Client: The target is the aryl-sulfate sulfotransferase from Ferrovibrio.

Target sequence: MPTTVKKRSVVVGGHRTSISLEQAFWEALQLMAATEDKTINQMVSDIDAARSGNLSSAIRVWILDRAKEGLLQSTGTAARADLPAGKQEQ

Starting nanobody, numbered sequentially: QVQLVESGGGSVQAGGSLRLSCAASGVTVSRTAMGWFRQAPGKQREFVAAILVVGDSTYYADSVKGRFTITRDNAKNTMYLQMDSLKPEDTAVYYCNADGGDYDPDSKGYWGQGTQVTVSS

Structure prediction before any mutation:
């Protein structure tokens, strides 16, 4: 389920194109866009302008970089990382 | 026609608690990534908390982690923000946000009207 790829249309550089991301990455991208007061098209265009390589991969890497800077760190910090220990912090 | 309506704001002394509600219509909260943001006068809007669909994962800004809890009630189609141990710097207008029911990459999502939270020392 979290690994289900969804294909959605975006506009980059005035061109409609499709990108494929897992649902979790779509949700993270939406959160990041809301945080920066941008649309999905604006976010993807900014990532596309700075990318090297495949756009879908660039988006995943970009999301990972932002998660390391704060987002995932905010919810479960080191405790969530490797060993999913107990029941608390989810 | 998505509508988000915040409520539950008010004035409280530092150390107090408030619970904000975001009643949604036009989207199903269990199938929509949602979040809380806040804006103090003269400052940019900042992220507070989010709850995602995948795994019901929650995320918090460092400034509120451990004090605020985001939840949702699917039966009432409502998202909540429980705010404990409030500080004067938490004073702001709080907005709820949703990405909407239909995918629209030109949308900035949907935002409520905001509810004022004032924390006095």
């Amino acid at each position: 389920m979290p690994t289900t790829v969804k294909k959605r249309s975006v506009v980059v550089g005035g061109h409609r194109t499709s990108i494929s991301l897992e649902q979790a990455f779509w949700e993270a991208l939406q959160l990041m866009a809301a945080t920066e007061d941008k649309t999905i098209n604006q976010m993807v265009s900014d990532i596309d302008a700075a990318r090297s390589g495949n756009l879908s991969s660039a988006i995943r890497v970009w999301i990972l970089d932002r998660a390391k800077e704060g987002l995932l760190q905010s919810t479960g910090t080191a405790a969530r990382a490797d060993l999913p220990a107990g029941k608390q912090e989810q | 026609q998505v509508q988000l309506v915040e409520s539950g704001g008010g004035s409280v002394q530092a150390g107090g608690s408030l619970r904000l509600s975001c009643a949604a219509s036009g989207v199903t909260v269990s199938r929509t990534a949602m979040g809380w943001f806040r804006q103090a006068p003269g400052k940019q809007r900042e992220f507070v908390a989010a709850i995602l669909v995948v795994g019901d994962s929650t995320y918090y800004a460092d400034s509120v982690k451990g004090r605020f809890t985001i939840t949702r009630d699917n039966a009432k189609n409502t998202m909540y923000l429980q705010m404990d141990s409030l500080k004067p710097e938490d004073t702001a207008v709080y907005y709820c946000n949703a990405d909407g029911g239909d995918y629209d990459p030109d949308s900035k999502g949907y935002w409520g009207q905001g509810t004022q939270v004032t924390v006095s020392s």

Every structure and outcome here is a computer prediction, not a measurement, and real binding may differ.

The first round swaps A50G, D99E and S107H into the binder. A50 rests on target L31, D99 on target Q30, and S107 grazes target T39 and I40. Which way would binding move?

Consultant: Sharply downward, by prediction. No reliable bound arrangement emerges. Glycine removes the methyl against target L31 and the other swaps enlarge CDR3 side chains, but their effects can't be separated. The starting design remains our template, the best so far.

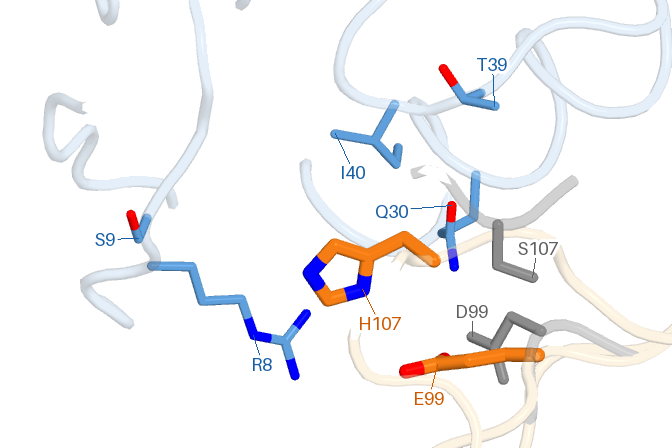
S107H and D99E overlaid on the earlier pose near target Q30, T39 and I40, with old side chains gray, new ones orange and target residues blue. The close-ups each come from a single predicted structure, whose polar contacts are dashed; a bond that most other predictions lack is treated as absent in the text.

Client: Next is L52F in CDR2, where the leucine lies against target E27. What would you anticipate?

Consultant: A predicted improvement. The binder shifts, and its F52 covers target E27, A28 and L31. Binder A33 gains contact with target E27, while binder V54 leaves target P2. The broad ring probably suits this partly nonpolar helix face better than leucine does. L52F joins the template.

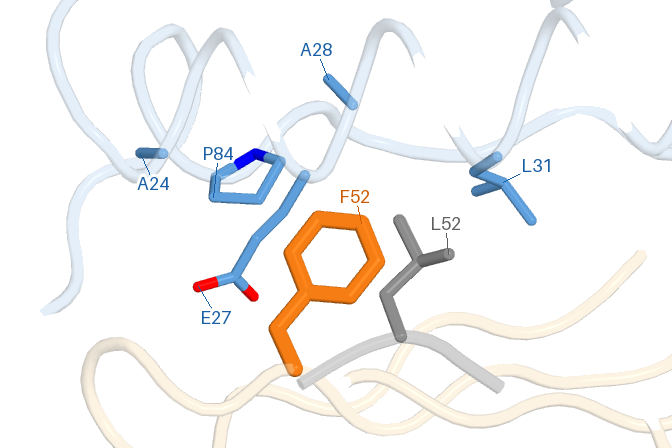
L52F beside target E27, A28 and L31.

Client: Can A50R with D99Y be regarded as beneficial? The old residues touch target L31 and Q30, respectively.

Consultant: No, the pair is predicted to be detrimental. Both new residues keep those partners, but the pose moves and binder F52 loses target A28. The extra bulk may displace the binder without adding partners of its own. The template stands.

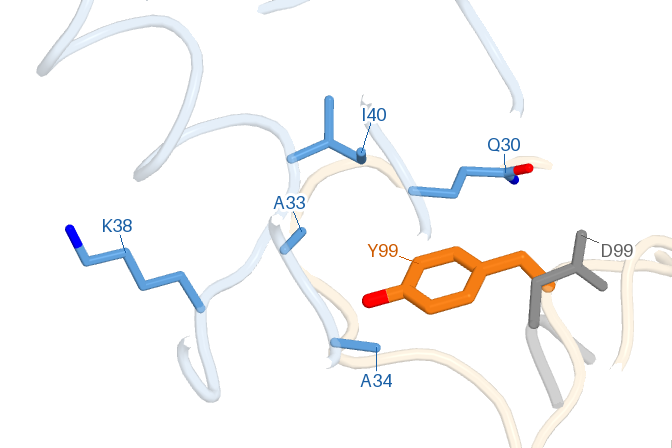
D99Y near target Q30, A34 and I40.

Client: Do F52P and D106A leave binding intact? F52 spans target E27, A28 and L31, and D106 hydrogen-bonds to target N41.

Consultant: No, predicted binding is badly impaired, with no trustworthy pose. Proline removes the ring and may distort CDR2, while alanine cannot make the side-chain hydrogen bond. Either could be responsible, and neither is kept.

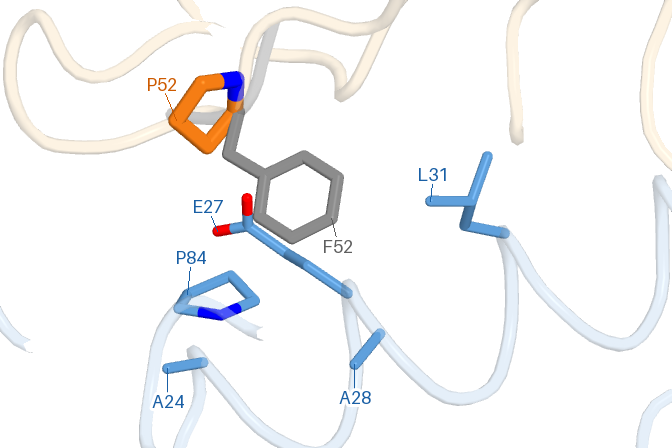
F52P overlaid on the earlier pose near target E27, A28 and L31.

Client: A98 in CDR3 has no consistent contact with the target. Would A98P make a stronger or weaker binder?

Consultant: Much weaker, in the prediction, and the binder finds no convincing placement. Lost contacts can't explain that. Proline restricts the backbone and lacks an amide hydrogen, so it may disrupt the base of the loop. Alanine stays.

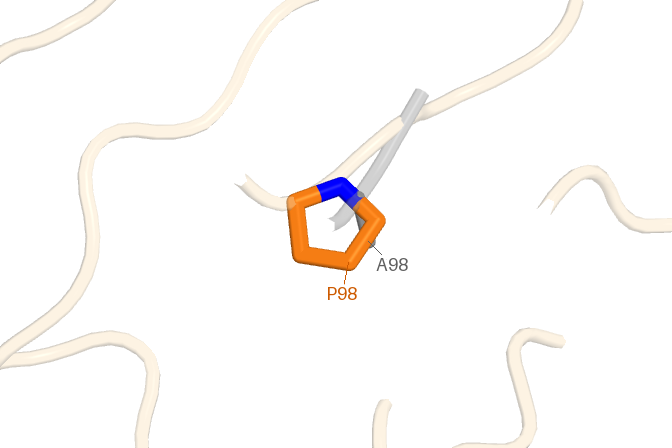
A98P, with no target residue close enough to draw.

Client: Binder N97 only brushes target A34. In what direction, if any, would N97Y move binding?

Consultant: Predicted binding stays about put. The tyrosine settles against target A34, but the pose shifts and binder Y103 loses its packing on target S9. Gains and losses may cancel. The template keeps asparagine.

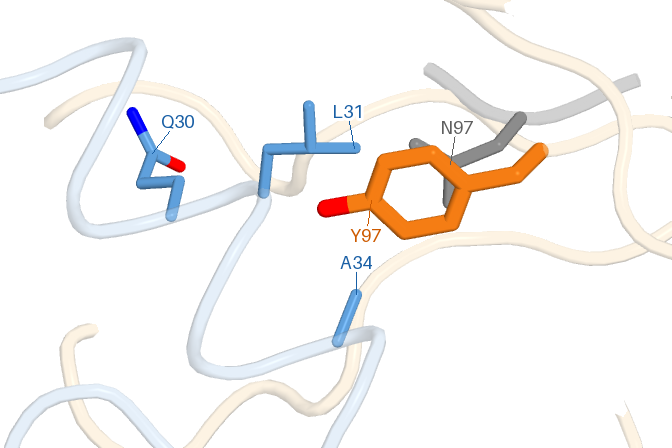
N97Y near target Q30, L31 and A34.

Client: What do you anticipate from F52L with Y103D? F52 covers target E27, A28 and L31. Y103 lies on target R8, S9 and W26, and hydrogen-bonds to the S9 backbone.

Consultant: A steep predicted decline, with no dependable pose. This is simply the starting design plus Y103D, and that design did dock, which implicates the aspartate. A small charged group is probably a poor substitute for a ring beside target W26. Both swaps are dropped.

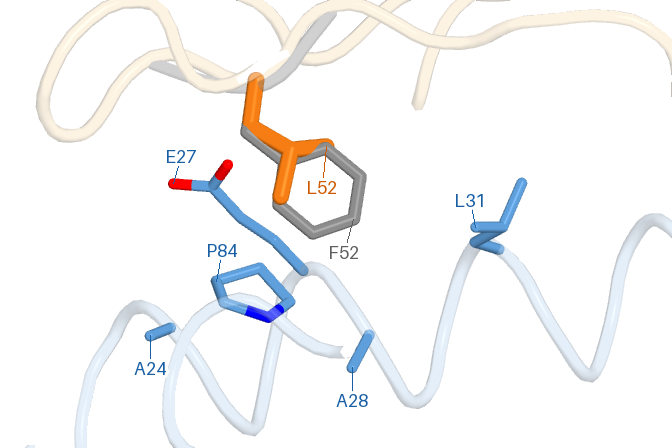
F52L overlaid on the earlier pose beside target E27, A28 and L31.

Client: Are P105G and D106P beneficial? P105 nestles against target I40 and N41 and makes backbone-to-backbone hydrogen bonds with them. D106 also bonds to target N41.

Consultant: No, they are predicted to be highly detrimental, leaving no credible complex. Loosening one position while stiffening its neighbor could spoil the loop shape that backbone pairing needs. The template is unchanged.

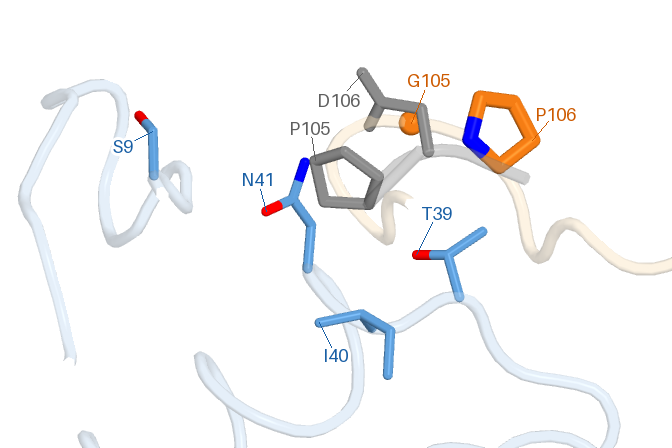
P105G and D106P overlaid on the earlier pose near target T39, I40 and N41.

Client: Do D99G, G100M and P105T leave binding intact? D99 touches target Q30, G100 has no regular partner, and P105 pairs with the backbone of target I40 and N41.

Consultant: Yes, and predicted binding improves. G99 nearly lets go of target Q30, but M100 makes a backbone hydrogen bond to it and lies against both it and target I40. T105 preserves the backbone pairing, touches target V10 and adds a hydrogen bond to target N41.

As the pose shifts, binder D102 forms a salt bridge with target K6, while binder Y103 releases target R8 and S9. The loop seems to find a better seating, though no swap can take sole credit. All three enter the template.

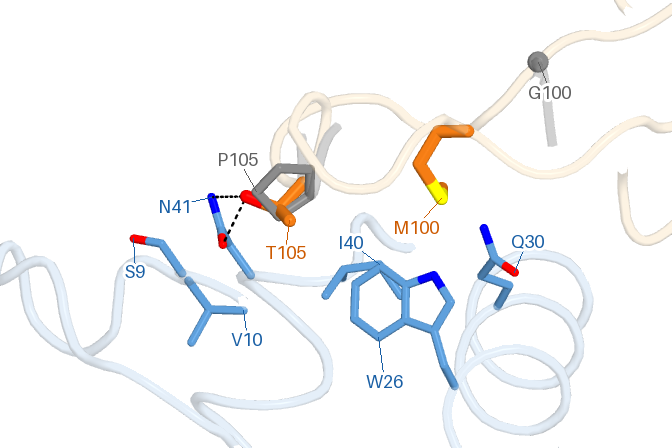
P105T and G100M among target V10, Q30, I40 and N41.

Client: Binder Y59 leans on target L72, Q73 and S74. Is the design stronger or weaker with Y59L?

Consultant: Neither; the prediction is comparable to before. The pose adjusts, the leucine just skims target L31, and binder F52 loses target A28. The tyrosine's contacts appear dispensable, but with nothing gained it stays.

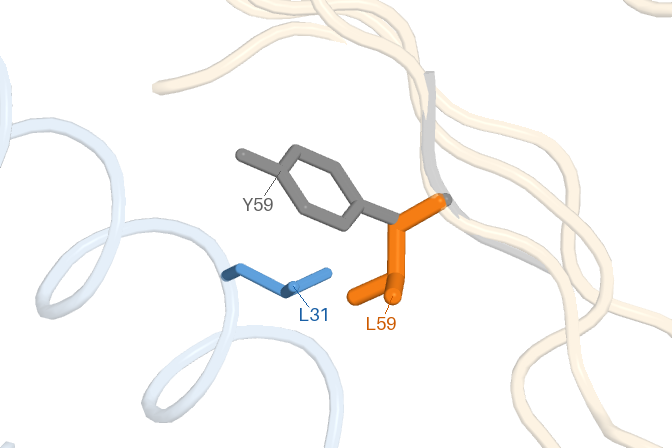
Y59L near target L31, with the old binder overlaid on the new pose.

Client: Which way would A33R and V53Y move binding? A33, in CDR1, touches target E27. V53 touches it too and makes a backbone hydrogen bond to it.

Consultant: Upward, according to the prediction. R33 stretches across target E27, Q30 and L31. Y53 keeps the backbone bond and rests on target Q23. Arginine's long side chain can cover more of the helix, and its charge may suit the acidic E27, although no salt bridge is modelled. The template takes both swaps.

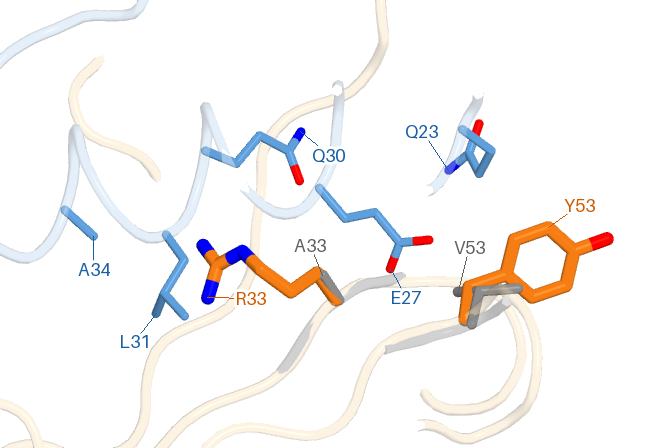
A33R and V53Y near target Q23, E27, Q30 and L31, with the old binder overlaid on the new pose.

Client: What would you anticipate from R33A alone, given that the arginine lies across target E27, Q30 and L31?

Consultant: A decline in predicted binding. The binder adopts a different pose, with alanine only just reaching target Q30. This isolates the arginine's value, which probably comes from its reach along the helix. R33 is retained.

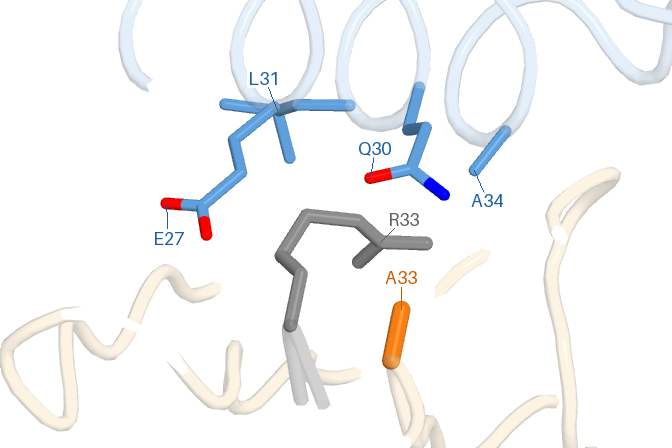
R33A near target E27, Q30 and L31.

Client: Is combining R33A, F52L and Y53V beneficial? R33 and F52 share target E27 and L31, and also touch target Q30 and A28, respectively. Y53 rests on target Q23 and bonds to target E27 through its backbone.

Consultant: No, it is predicted to be detrimental. A33 hardly meets target Q30, L52 touches only target E27, and V53 keeps just the backbone bond. Binder D106 regains its bond to target N41, evidently too little to offset the reduced coverage of the helix. The template holds.

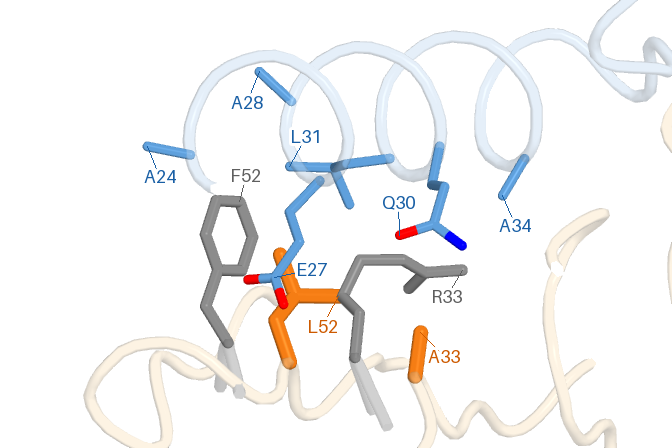
F52L and R33A along target E27, A28, Q30 and L31.

Client: Does Y53V alone leave binding intact? Again, the tyrosine has its contact with target Q23 and its backbone bond to target E27.

Consultant: Yes, predicted binding is essentially untouched. Valine keeps the bond and leans on target E27 instead of Q23. So the ring appears optional, and arginine probably supplied most of the gain from A33R with V53Y. The template keeps Y53.

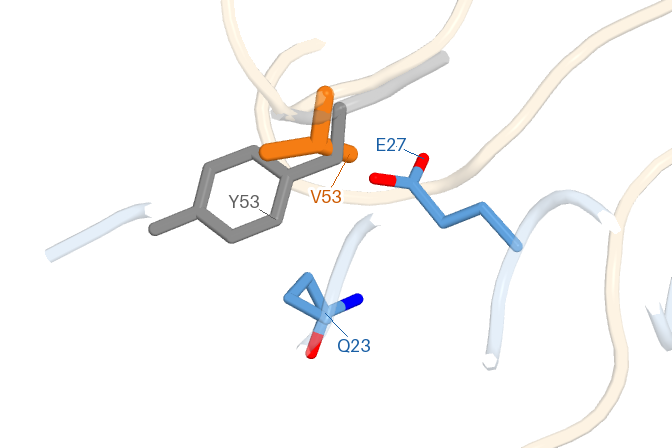
Y53V beside target Q23 and E27.

Client: Would Y53E with S107P be stronger or weaker? Y53 engages target Q23 and E27, while S107 lightly touches target T39 and I40.

Consultant: Far weaker, by prediction. E53 holds no lasting contact, and P107 only skims target T39. The binder shifts, pulling its R33 off target E27 and Q30 and its F52 off target A28. Glutamate may be repelled by target E27, or proline may bend CDR3 unfavorably. Neither is adopted.

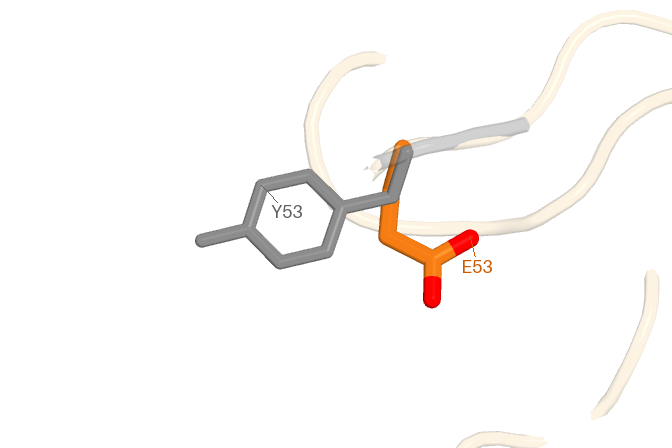
Y53E with the old binder overlaid on the new pose and no target residue near enough to draw.

Client: D102 forms salt bridges with target K6 and R8 and a hydrogen bond with target W26. K108 forms a salt bridge and a hydrogen bond with target D37 and touches target K38. Where would D102W with K108N move binding?

Consultant: A long way down in the prediction, with no believable docked structure. Each swap removes a charge that complements the target, a likely cause, though their shares are unknown. Both charges stay.

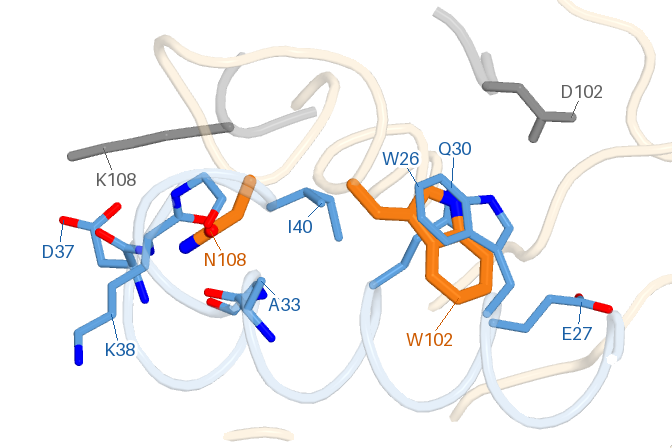
D102W and K108N overlaid on the earlier pose near target W26, D37 and K38.

Client: What do you anticipate from R33A, F52L and T105P? R33 and F52 cover target E27, A28, Q30 and L31 between them. T105 pairs with the backbone of target I40 and N41 and has a further bond to N41.

Consultant: A large predicted decline. A33 and L52 touch only target E27. P105 keeps the backbone pairing but lacks threonine's extra bond, and in the shifted pose binder D102 loses its bond to target W26. R33A and F52L cost less alongside the roughly neutral Y53V, which suggests that threonine matters too. The template stays.

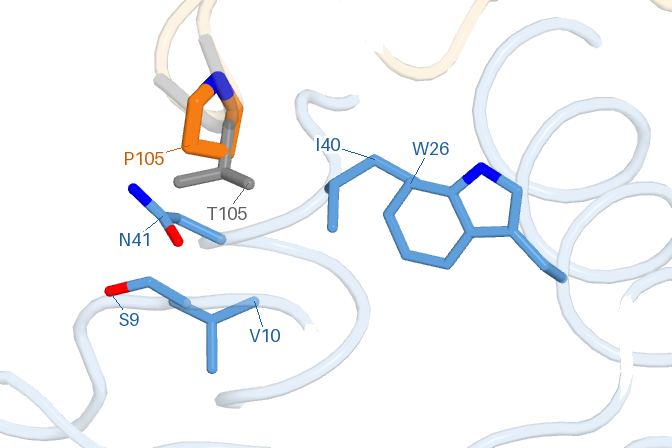
T105P near target V10, I40 and N41.

Client: Can F52I, Y53R and D102E be regarded as beneficial? F52 covers target E27, A28 and L31, Y53 engages target Q23 and E27, and D102 binds target K6, R8 and W26.

Consultant: No, they are predicted to be strongly detrimental. The pose shifts, I52 retains only target E27, and R53 has no stable partner. E102 loses the salt bridges and merely grazes target Q30. Keeping the charge evidently doesn't guarantee those bridges, although the other swaps could be what dislodges it. None is kept.

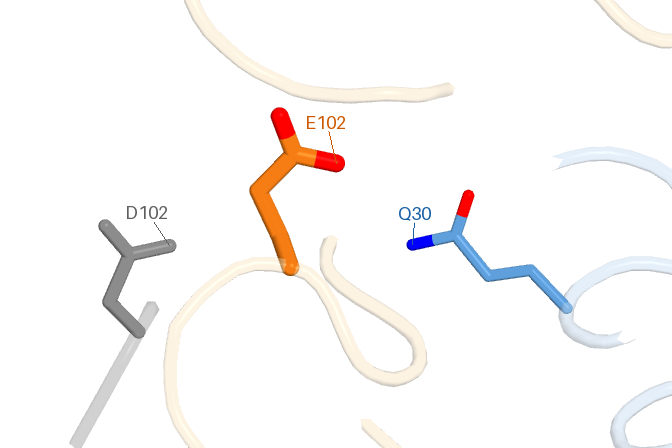
D102E near target Q30, with the old binder overlaid on the new pose.

Client: Which design comes out best overall?

Consultant: The template carrying A33R, L52F, V53Y, D99G, G100M and P105T. Its predicted binding is far better than the starting design's, with moderate confidence in the modelled interface.

Its sequence is: QVQLVESGGGSVQAGGSLRLSCAASGVTVSRTRMGWFRQAPGKQREFVAAIFYVGDSTYYADSVKGRFTITRDNAKNTMYLQMDSLKPEDTAVYYCNAGMGDYDTDSKGYWGQGTQVTVSS

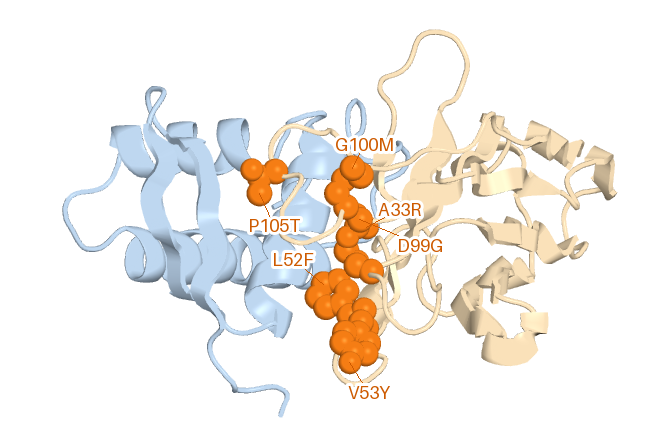
The final complex, with the target pale blue, the binder pale orange and the side chains that differ from the start as orange spheres.

Client: What does this target want from a binder?

Consultant: The predictions favor broad coverage of the target helix bearing E27, Q30 and L31, with a long arginine at binder position 33 and an aromatic ring at 52. Binder F37, F47, A50 and W111 add nonpolar packing around target L31, A34 and T35. Binder positions 53 and 54 supply backbone bonds to target E27, and either valine or tyrosine serves at 53.

In CDR3, they favor G99, M100 and T105 as a set, with the binder's backbone bonded to target Q30, I40 and N41. Complementary charges flank these contacts: binder D102 faces target K6 and R8, while binder R45 and K108 face target D37. Binder positions 59 and 97 look more forgiving.

The predictions argue against proline at binder position 98, shrinking R33 or F52, and aspartate at 103 in the starting loop. Less certainly, since these came only in combinations, they also disfavor new prolines at 52, 106 or 107, charged residues at 53, added bulk at 50 and 99, and replacing D102 or K108.